# Covering a Two-Sided Patch on a Phage Integrase Domain

## The surface under the binder

The surface to be covered has two characters. One side is a greasy helix near the end of the target chain, rich in leucine; the other is a more polar region with tyrosines, lysines and a short loop. The target is a phage integrase SAM-like domain-containing protein from Clostridium, and the binder is a minibinder of 70 residues. Every structure and outcome below is computed, not measured, so real experiments could show different effects on binding.

Target sequence: MNIWVLLKKFSEIYLEYESLYREKNTIEMKEYSLKKFKILNDMLLKDISNLDIQKCIDIMIKDGLSKQTIKNYLSMLKAMFNSAINQFNIITSNPVNNIKLPEDKGLKEKKALTQAQFQHLLDNRGLLNLITLLAL

Starting design: SLSEEEKYELAKRILREAVPLLREYLPNISPEDVMMMLKDFSAQNGKLKAAGRFFSENMASLLEDYRESQ

Folding the sequences together gives this model.
């Protein structure tokens, strides 16, 4: 594997590799999650820094995504970089580290939704009842 | 309880209603992010865990159906 691989290309290679070992829905989840970092697609995998990833996370915070969903997207990216180290040997360290995530109180500046706010929104429009029915 | 087909139609309805609802507050939120937030919220709520699994297992088809309905 060439160390001069773009993130876009490596994510495709990684998902193809994972498809040999993971169920289809897991691959689909990984694919959607990795798309959240598409602004980095034209960067070489080796050049992506902690700061570049933090910029993506900051956009997600400003877009109002819940903390748990941001954590899950970050986890998927971290797994891909771990594979770049362990299976493909194209980098030596994982840039997904020490990423700042919002405290619940730290999101009060904008319209970002906490889990409680999300629940209230769903409940007020009857969607929580539908999700409950789905879970029975 | 609902059949798998009934659950699928219900999940389609949930996504189709949740997207415009969230866009009232988060105008640029994508259907993919809405689906992810529904899945994650459901997975964290013990009584809703089965819904979280259903969203996860059917995410690609639900999103495709959503895009086709637009």
């Amino acid at each position: 594997m060439n160390i001069w691989v773009l993130l876009k290309k490596f994510s495709e290679i990684y998902l193809e590799y994972e498809s040999l070992y993971r169920e289809k829905n897991t691959i689909e989840m990984k694919e959607y999650s990795l798309k959240k970092f598409k602004i980095l697609n034209d960067m070489l995998l080796k050049d992506i820094s902690n700061l570049d990833i933090q910029k993506c996370i900051d956009i997600m915070i400003k877009d109002g995504l819940s903390k748990q969903t941001i954590k899950n997207y970050l986890s998927m990216l971290k797994a891909m970089f771990n594979s770049a180290i362990n299976q493909f040997n194209i980098i030596t360290s994982n840039p997904v580290n020490n990423i700042k995530l919002p405290e619940d109180k730290g999101l009060k500046e904008k319209k970002a939704l906490t889990q409680a706010q999300f629940q209230h929104l769903l409940d007020n429009r009857g969607l929580l009842n539908l999700i409950t029915l789905l879970a029975l | 309880s609902l059949s798998e087909e009934e659950k699928y139609e219900l999940a389609k309805r949930i996504l189709r209603e949740a997207v415009p609802l969230l866009r009232e507050y988060l105008p640029n939120i994508s259907p993919e992010d809405v689906m992810m937030m529904l899945k994650d919220f459901s997975a964290q709520n013990g009584k809703l865990k089965a819904a979280g699994r259903f969203f996860s297992e059917n995410m690609a088809s639900l999103l495709e159906d959503y895009r086709e309905s637009q």

In the starting model, binder helix 1 lies along the greasy side, where its Leu10 and Ile14 meet target Leu130 and Leu134. Binder helix 2 reaches the polar side, where its Asp33 pairs with target Lys36, and also places Phe41 against target Phe118 and Leu122. Binder helix 3 touches both sides, with Phe54 and Phe55 on target Leu134 and Leu63 on target Tyr32.

## The greasy helix and its neighbors

What happens if helix 1 takes Arg13 to Gln while helix 3 takes Leu48 to Val and Leu63 to Phe?

Prediction: this mutant is predicted to diminish binding, and the starting design remains the best design so far. Gln13 still meets target Leu130, as Arg13 does. Val48 keeps Leu48's contacts with target Ile131 and Thr132 and adds Ala135. Phe63, however, loses Leu63's hold on target Tyr32, and binder Met59 lets go of the same tyrosine. That lost nonpolar contact may matter, though the three substitutions cannot be separated.

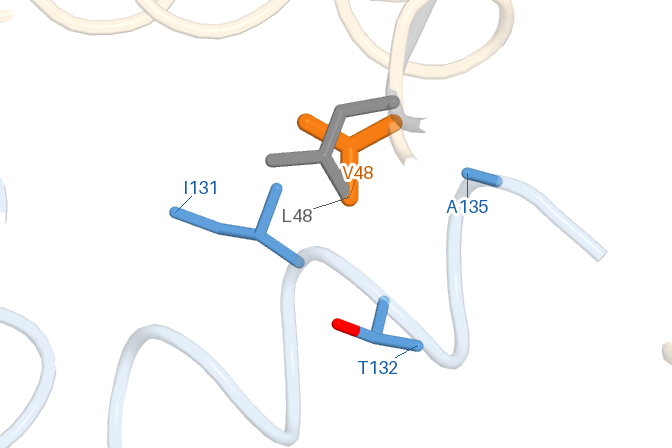
Leu48 to Val in the binder, with the old side chain gray, the new one orange and target residues Ile131, Thr132 and Ala135 blue; the old binder is laid onto the new pose. The close-ups each come from a single predicted structure, whose polar contacts are dashed; the description keeps to bonds found in a majority of the models.

What if Ala18, in the middle of helix 1, becomes Leu, and Met59, on helix 3, becomes Glu?

Prediction: predicted affinity is higher, and both substitutions are carried forward. Ala18 only grazes target Leu127, whereas Leu18 also reaches Phe118 and Leu122. Glu59 keeps Met59's contact with target Met29 but gives up Tyr32. Elsewhere, binder Glu32 takes over the salt bridge to target Lys36 from Asp33. A larger nonpolar side chain plausibly suits the greasy surface at position 18, but the pair is tested only together.

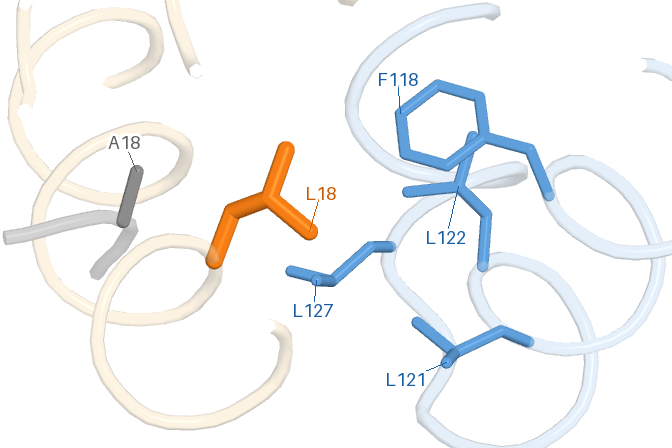
Ala18 to Leu in the binder, beside target residues Phe118, Leu121, Leu122 and Leu127.

Can the interface take more polar groups: Leu21 to Tyr on helix 1, Phe41 to Asn on helix 2 and Ser56 to Gln on helix 3?

Prediction: the mutant is predicted to be very harmful, and none of it is kept. Tyr21 holds on to target Leu121 and Arg125 and even gains a hydrogen bond to the backbone of Leu121. Gln56 loses Ser56's slight touch on target Asn25. The larger change is at position 41: Phe41 covers target Phe118, Gln119, Leu122 and Leu128, and Asn41 keeps only Phe118. A small polar side chain is probably a poor replacement for an aromatic one here, although the other two substitutions may contribute.

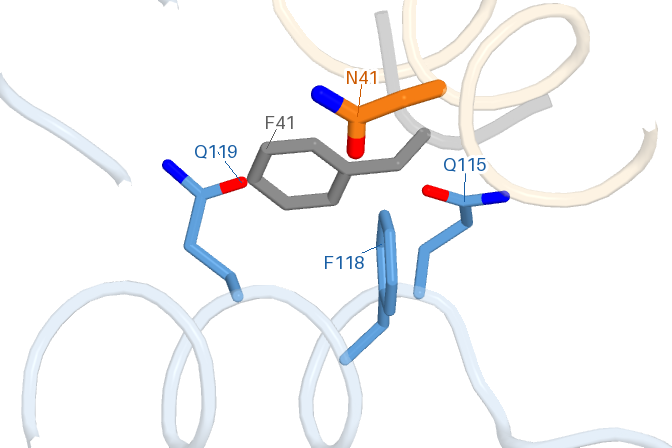
Phe41 to Asn in the binder, with target residues Gln115, Phe118 and Gln119; the old binder is laid onto the new pose.

## The connecting loop, the polar edge and the helix packing

What do two negative charges do, with Leu26 to Asp in the loop after helix 1 and Arg67 to Glu near the end of helix 3?

Prediction: binding is predicted to weaken, so the best design so far is unchanged. Leu26 has only a slight contact with target Leu113, and Asp26 moves to Lys110. Arg67 forms a salt bridge with target Asp63 but sits near the like charge of Lys36; Glu67 instead bridges to Lys36 and hydrogen-bonds to Tyr32. Those gains look favorable. Yet binder Ser30 loses target Leu65, and Asp33 loses its contacts with Ser66, which may offset them.

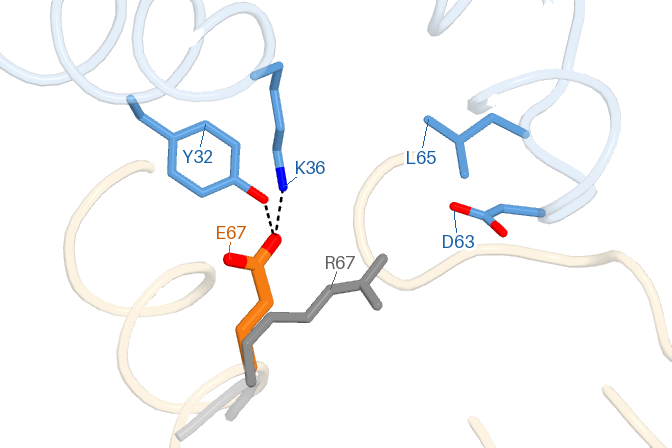
Arg67 to Glu in the binder, near target residues Tyr32, Lys36, Asp63 and Leu65.

Is there room for different nonpolar side chains, with Leu38 to Met on helix 2 and Ala51 to Leu on helix 3?

Prediction: predicted affinity is much lower, and both substitutions are dropped. Leu38 merely brushes target Ile131, while Ala51 sits against Leu134 and Ala135. For the mutant, the model offers no placement reliable enough to read new contacts from. Leu is bulkier than Ala, so crowding at position 51 is one possible reason, but Met38 cannot be cleared of blame.

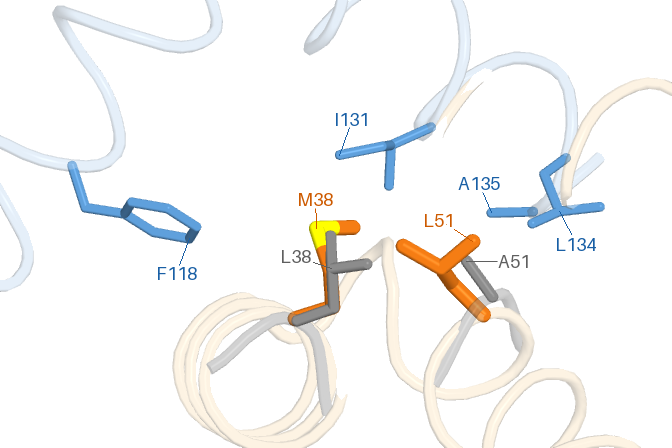
Ala51 to Leu and Leu38 to Met, with the mutant laid onto the earlier design's pose near target residues Phe118, Ile131, Leu134 and Ala135.

How does the binder respond to Leu21 to Tyr on helix 1 together with Leu48 to Val on helix 3?

Prediction: this pair is predicted to be harmful and is not adopted. Locally, little is lost: Tyr21 still meets target Leu121 and Arg125, and Val48 keeps Ile131 and Thr132 while adding Ala135. But the whole binder shifts. Glu32 loses both its hydrogen bond to target Tyr32 and its salt bridge to Lys36, and Ser30 leaves Leu65. Binder Lys7 and Glu24 gain hydrogen bonds, to the backbone of Leu136 and to Tyr32. The lost charge pairing may outweigh them.

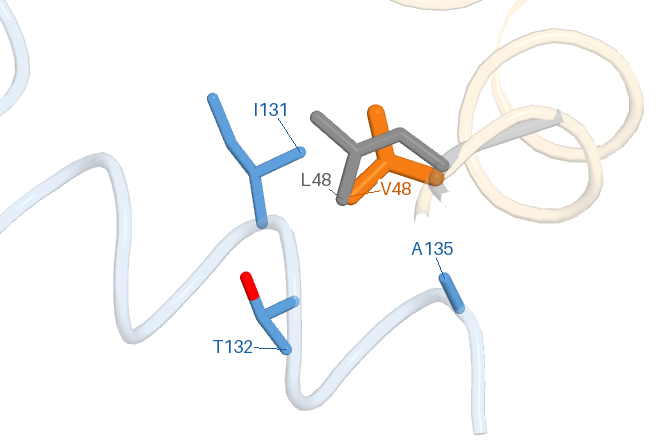
Leu48 to Val in the binder, with target residues Ile131, Thr132 and Ala135; the old binder is laid onto the new pose.

What follows from three changes around the loop: Leu26 to Asp, Ser30 to Ala, and Glu32 to Asp at the start of helix 2?

Prediction: the mutant is predicted to boost binding and becomes the best design so far. Asp26 now contacts target Leu107 and hydrogen-bonds to its backbone, where Leu26 made only a faint contact with Leu113. Ala30 keeps Ser30's contact with target Leu65. Asp32 retains Glu32's hydrogen bond to Tyr32 and salt bridge to Lys36, and adds Tyr73. Binder Leu22 and Tyr25 also gain Leu107. The extra polar contacts probably help, but credit belongs to the trio.

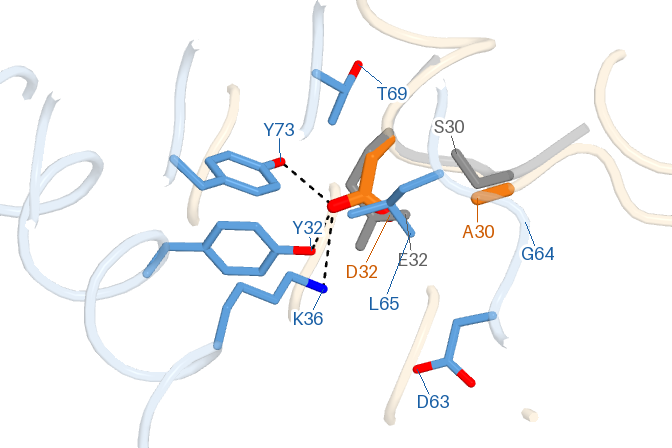
Glu32 to Asp and Ser30 to Ala in the binder, among target residues Tyr32, Lys36, Asp63, Gly64, Leu65, Thr69 and Tyr73.

## The loop-to-helix corner

Do small adjustments pass unnoticed, with Ile14 to Val and Glu17 to Asp on helix 1, and Ala30 to Thr in the loop?

Prediction: predicted affinity drops sharply, and the three substitutions are set aside. Val14 keeps Ile14's contacts with target Leu130 and Ile131, and Asp17 keeps Glu17's contact with Leu127. Thr30, by contrast, has no lasting contact with the target, where Ala30 touches Leu65. Binder Leu22 also loses Leu107 and Leu121, and Asp32 its hydrogen bond to Tyr32. Thr is bulkier than Ala, which may disturb this corner, but the trial does not isolate it.

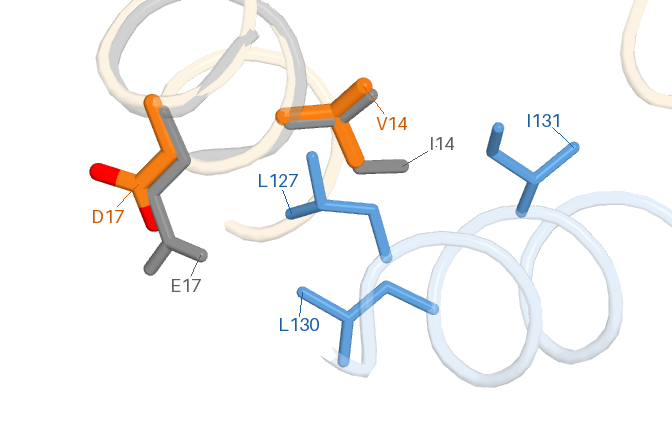
Ile14 to Val and Glu17 to Asp in the binder, with target residues Leu127, Leu130 and Ile131; the old binder is laid onto the new pose.

What if Lys7 on helix 1 becomes Trp, Asp33 on helix 2 becomes Asn and Leu63 on helix 3 becomes Ile?

Prediction: binding is predicted to suffer heavily, and the best design so far stands. Before the change, Lys7 lies on target Leu134 and Leu63 on Tyr32, while Asp33 hydrogen-bonds to Ser66, including its backbone, and to Thr69. The mutant's modelled pose is too uncertain to show what replaces these contacts, so they cannot say which substitution does the damage.

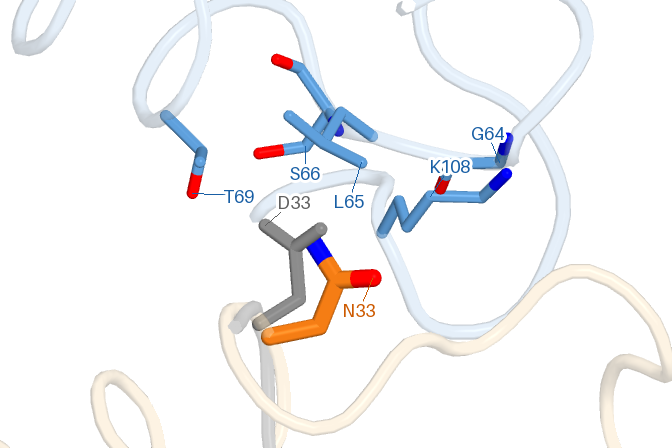
Asp33 to Asn, with the mutant laid onto the earlier design's pose near target residues Gly64, Leu65, Ser66, Thr69 and Lys108.

How does the same corner take Ala30 to Tyr in the loop and Asp33 to Ser on helix 2?

Prediction: the combination is predicted to be severely harmful, and neither substitution is retained. The binder shifts on the target. Tyr30 loses Ala30's contact with target Leu65, and Ser33 makes none of Asp33's hydrogen bonds to Ser66 and Thr69. Binder Leu22, Tyr25 and Asp26 all leave Leu107. Ser is shorter than Asp and uncharged, so it is plausibly a weak stand-in, though Tyr30 may be equally responsible.

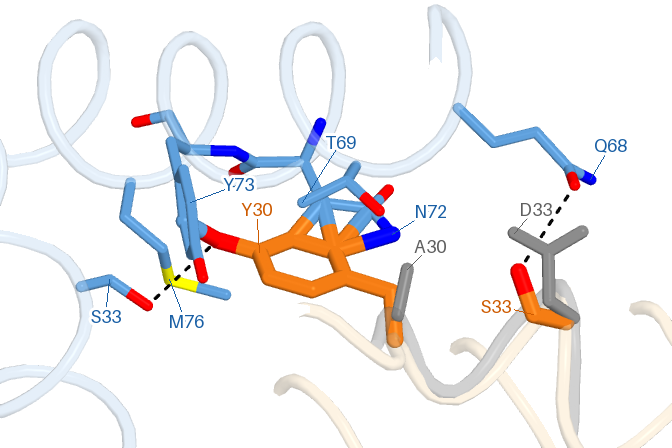
Asp33 to Ser and Ala30 to Tyr in the binder, with target residues Ser33, Gln68, Thr69, Asn72, Tyr73 and Met76; the old binder is laid onto the new pose.

What do Lys47 to Pro, at the start of helix 3, and Arg67 to Glu, near its end, do together?

Prediction: the mutant is predicted to be helpful, and both substitutions enter the best design so far. Pro47 only skims target Ala135, just as Lys47 does. Arg67 has no stable contact in this background, whereas Glu67 contacts and hydrogen-bonds to target Tyr32 and forms a salt bridge with Lys36. Opposite charges at Lys36 offer a likely reason. The earlier mutant with Glu67 makes the same contacts and fares worse, but it carries a different partner substitution in a different background.

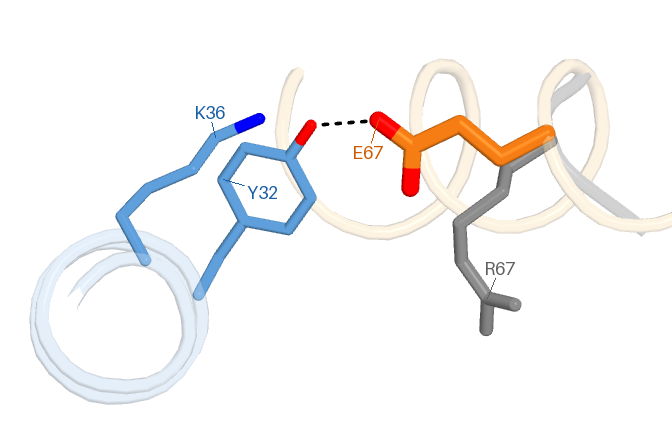
Arg67 to Glu in the binder, facing target residues Tyr32 and Lys36.

Can the two neighboring acids of helix 2 be altered, with Asp32 to Arg and Asp33 to Glu?

Prediction: predicted affinity is far lower, and the acids stay as they are. Asp32 hydrogen-bonds to target Tyr32 and Tyr73 and bridges to Lys36; Arg32 has no stable contact. Glu33 likewise makes none of Asp33's contacts with Ser66 and Thr69. Binder Glu24 gains hydrogen bonds to Tyr32 and, backbone to backbone, to Ser66, without rescuing the prediction. Arg32 would bring positive charge toward a lysine, a plausible source of trouble.

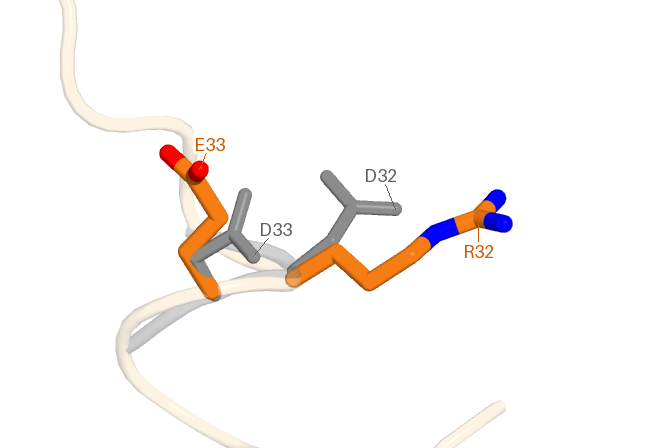
Asp32 to Arg and Asp33 to Glu in the binder, with the old binder laid onto the new pose and no target residue close enough to be drawn.

## Helix 1, the loop and the far end of the greasy helix

Does side-chain length matter when Ile14 and Leu21 on helix 1 both become Val, and Asp26 in the loop becomes Glu?

Prediction: the trio is predicted to be harmless, with binding about level, and the best design so far is kept. Val14 still meets target Leu130 and Ile131, and Val21 still meets Leu121 and Arg125. Glu26 keeps the hydrogen bond to the backbone of Leu107 but loses Asp26's salt bridge to Lys108. Each substitution preserves the general character of its side chain, which may be why so little changes.

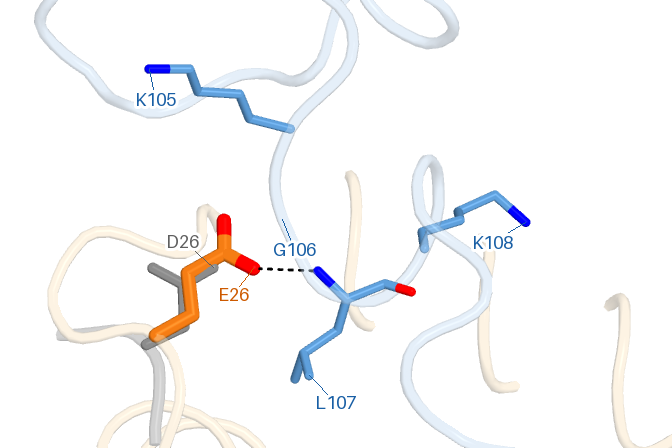
Asp26 to Glu in the binder, by target residues Lys105, Gly106, Leu107 and Lys108.

What if the loop's Asp26 becomes Phe while Asp32, on helix 2, becomes Glu?

Prediction: binding is predicted to fall by a large margin, so both are rejected. Phe26 turns to target Ala112 and Leu113, abandoning Asp26's hydrogen bond to the backbone of Leu107 and its salt bridge to Lys108. Glu32 still reaches Tyr32 and Lys36 but loses Tyr73 and Leu65. Binder Leu22, Tyr25 and Ile29 all lose Leu107. Phe cannot replace the charge of Asp, which probably counts here, alongside any effect of Glu32.

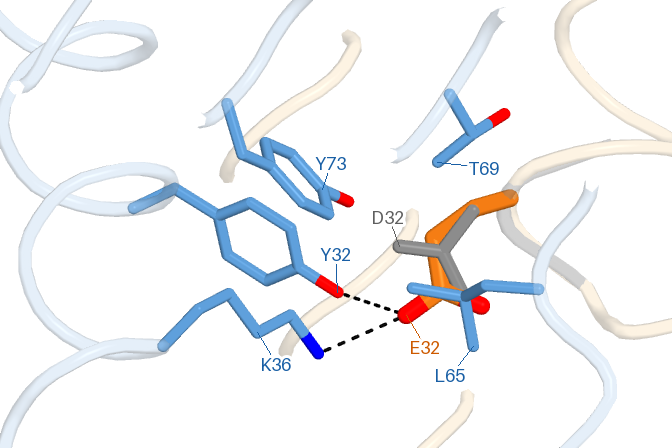
Asp32 to Glu in the binder, with target residues Tyr32, Lys36, Leu65, Thr69 and Tyr73.

How do Leu10 to Ile on helix 1, Asp32 to Gln on helix 2 and Glu67 to Asp on helix 3 fare together?

Prediction: this mutant is predicted to diminish binding greatly, and it is discarded. Ile10 keeps all of Leu10's contacts, with target Leu130, Leu133 and Leu134. Gln32 and Asp67 hold nothing steadily, so the hydrogen bonds to Tyr32 and both salt bridges to Lys36 vanish. Binder Glu24 also loses its salt bridge to Arg125. Losing the charge pairing at Lys36 is the likeliest reason, with the share of each substitution unknown.

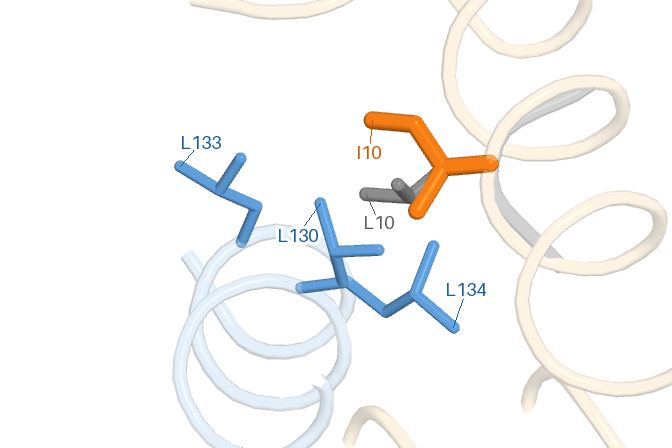
Leu10 to Ile in the binder, with target residues Leu130, Leu133 and Leu134; the old binder is laid onto the new pose.

Would a greasier Lys7 to Phe on helix 1, joined by Leu48 to Val on helix 3, suit the leucine-rich side?

Prediction: predicted affinity is lower, and the pair is left out. Phe7 sits on target Leu134 just as Lys7 does. Val48 keeps Ile131 and Thr132 and adds Ala135. Binder Ile29 loses Leu107 while Met36 gains Thr69. These contacts do not explain the decline.

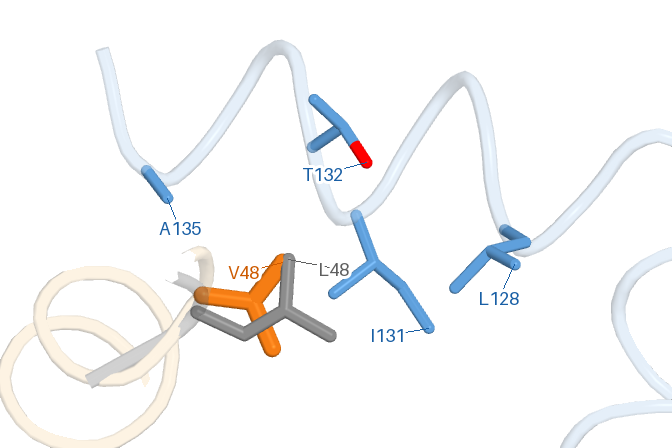
Leu48 to Val in the binder, with target residues Leu128, Ile131, Thr132 and Ala135.

What if two positions return to their starting residues, Leu18 to Ala on helix 1 and Glu59 to Met on helix 3?

Prediction: little net change in binding is predicted, and the best design so far keeps Leu18 and Glu59. Ala18 only skims target Leu127, losing Phe118 and Leu122. Met59 stays on Met29, as Glu59 does. Binder Leu22 and Tyr25 also lose Leu107, while Leu38 gains Phe118. The contacts would suggest a loss, so they do not account for this result.

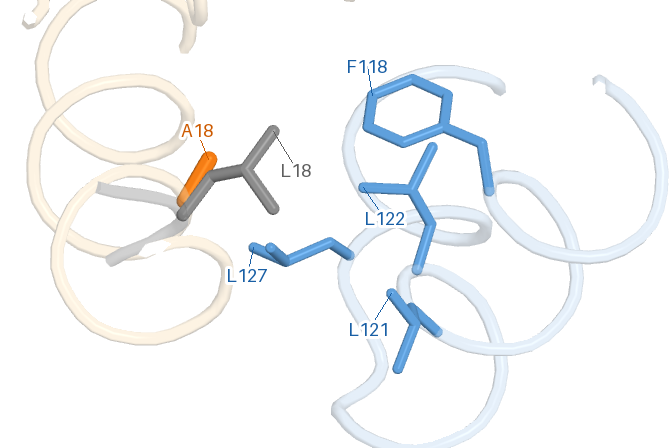
Leu18 to Ala in the binder, beside target residues Phe118, Leu121, Leu122 and Leu127.

Is a large side chain needed at Leu10 on helix 1, if it becomes Ala while Asn45, in the loop before helix 3, becomes Val?

Prediction: the mutant is predicted to be roughly neutral and does not replace the best design so far. Ala10 only lightly touches target Leu130 and Leu134 and loses Leu133. Val45 grazes Gln115, where Asn45 also brushes Gln119. Binder Glu24 loses its salt bridge to Arg125, but Ala51 and Phe55 both gain Ile131. Those nonpolar gains may compensate.

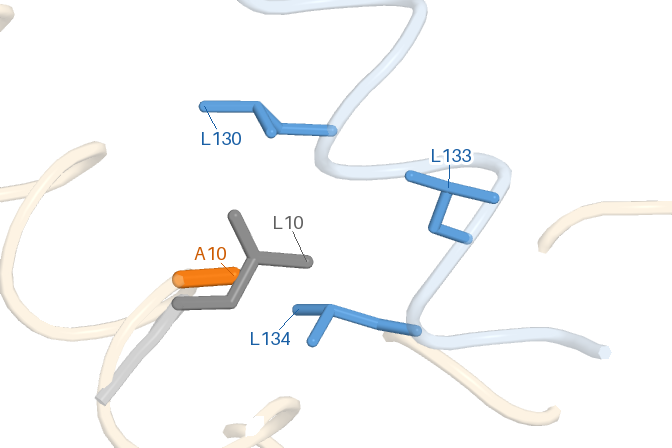
Leu10 to Ala in the binder, with target residues Leu130, Leu133 and Leu134.

Can tyrosine replace two small residues, Ala30 in the loop and Ala51 on helix 3?

Prediction: the double substitution is predicted to be strongly harmful, and both alanines remain. Tyr30 keeps target Leu65, and Tyr51 keeps Leu134 and Ala135 while adding Ile131. Nearby, however, binder Asp32 loses its salt bridge to Lys36, Asp33 its hydrogen bond to the backbone of Ser66, and Tyr25 its contact with Leu107. The bulk of tyrosine may disturb these neighbors, but which one is responsible remains open.

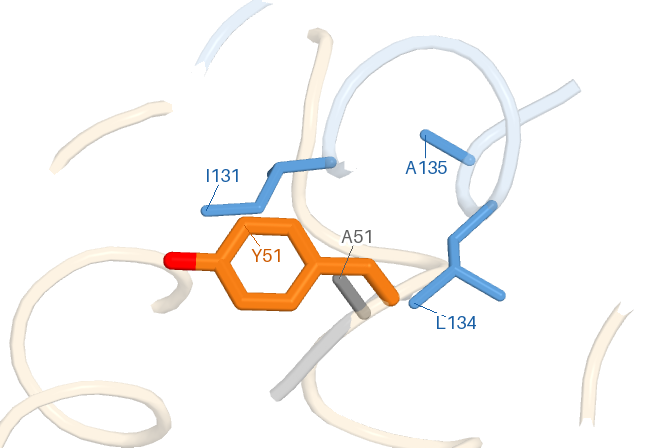
Ala51 to Tyr in the binder, with target residues Ile131, Leu134 and Ala135.

## The interface as a whole

The overall best is the mutant that brings in Pro47 and Glu67. It differs from the start by Leu18, Asp26, Ala30, Asp32, Pro47, Glu59 and Glu67, and its predicted affinity is far higher than the starting design's.

Final design: SLSEEEKYELAKRILRELVPLLREYDPNIAPDDVMMMLKDFSAQNGPLKAAGRFFSENEASLLEDYEESQ

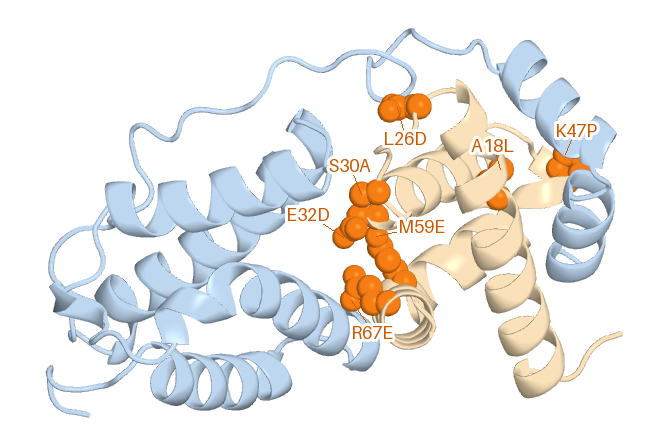
The whole final complex, target pale blue and binder pale orange, with side chains that differ from the start shown as orange spheres.

What does this target want from a binder? On the polar side, the predictions favor negative charge facing target Lys36, supplied by binder Asp32 and Glu67, which also reach Tyr32. Every mutant that changes Asp32 or Asp33 in the designs carrying them together with Asp26 fares much worse, even when the charge is kept, so length seems to matter too. Companion substitutions are always present, so this remains a strong hint, not proof. At position 26, an acid that hydrogen-bonds to the backbone of target Leu107 is favored; Asp and Glu look interchangeable, while Phe appears only in a mutant that does much worse.

Binder positions 30 and 51 appear to need small side chains. Thr or Tyr at 30, and Leu or Tyr at 51, occur only in mutants with large predicted losses, though never alone.

On the greasy side, the predictions favor nonpolar side chains at binder positions 10, 14, 21, 41, 48, 54 and 55, but not with equal firmness. Phe41 to Asn belongs to a much weaker mutant. Val appears tolerable at 14 and 21, and Ala at 10. Leu48 is best left alone: all three mutants with Val there are predicted to be worse, for reasons the contacts do not show. Leu18 adds contact, yet reversing it along with Glu59 changes little, so its value is uncertain.

The things to avoid, then, are positive or neutral replacements for the acids near Lys36, bulk at the two small positions, and polar replacements for Phe41. It also pays to look beyond the substituted residue, since several mutants keep their local contacts while losing others elsewhere.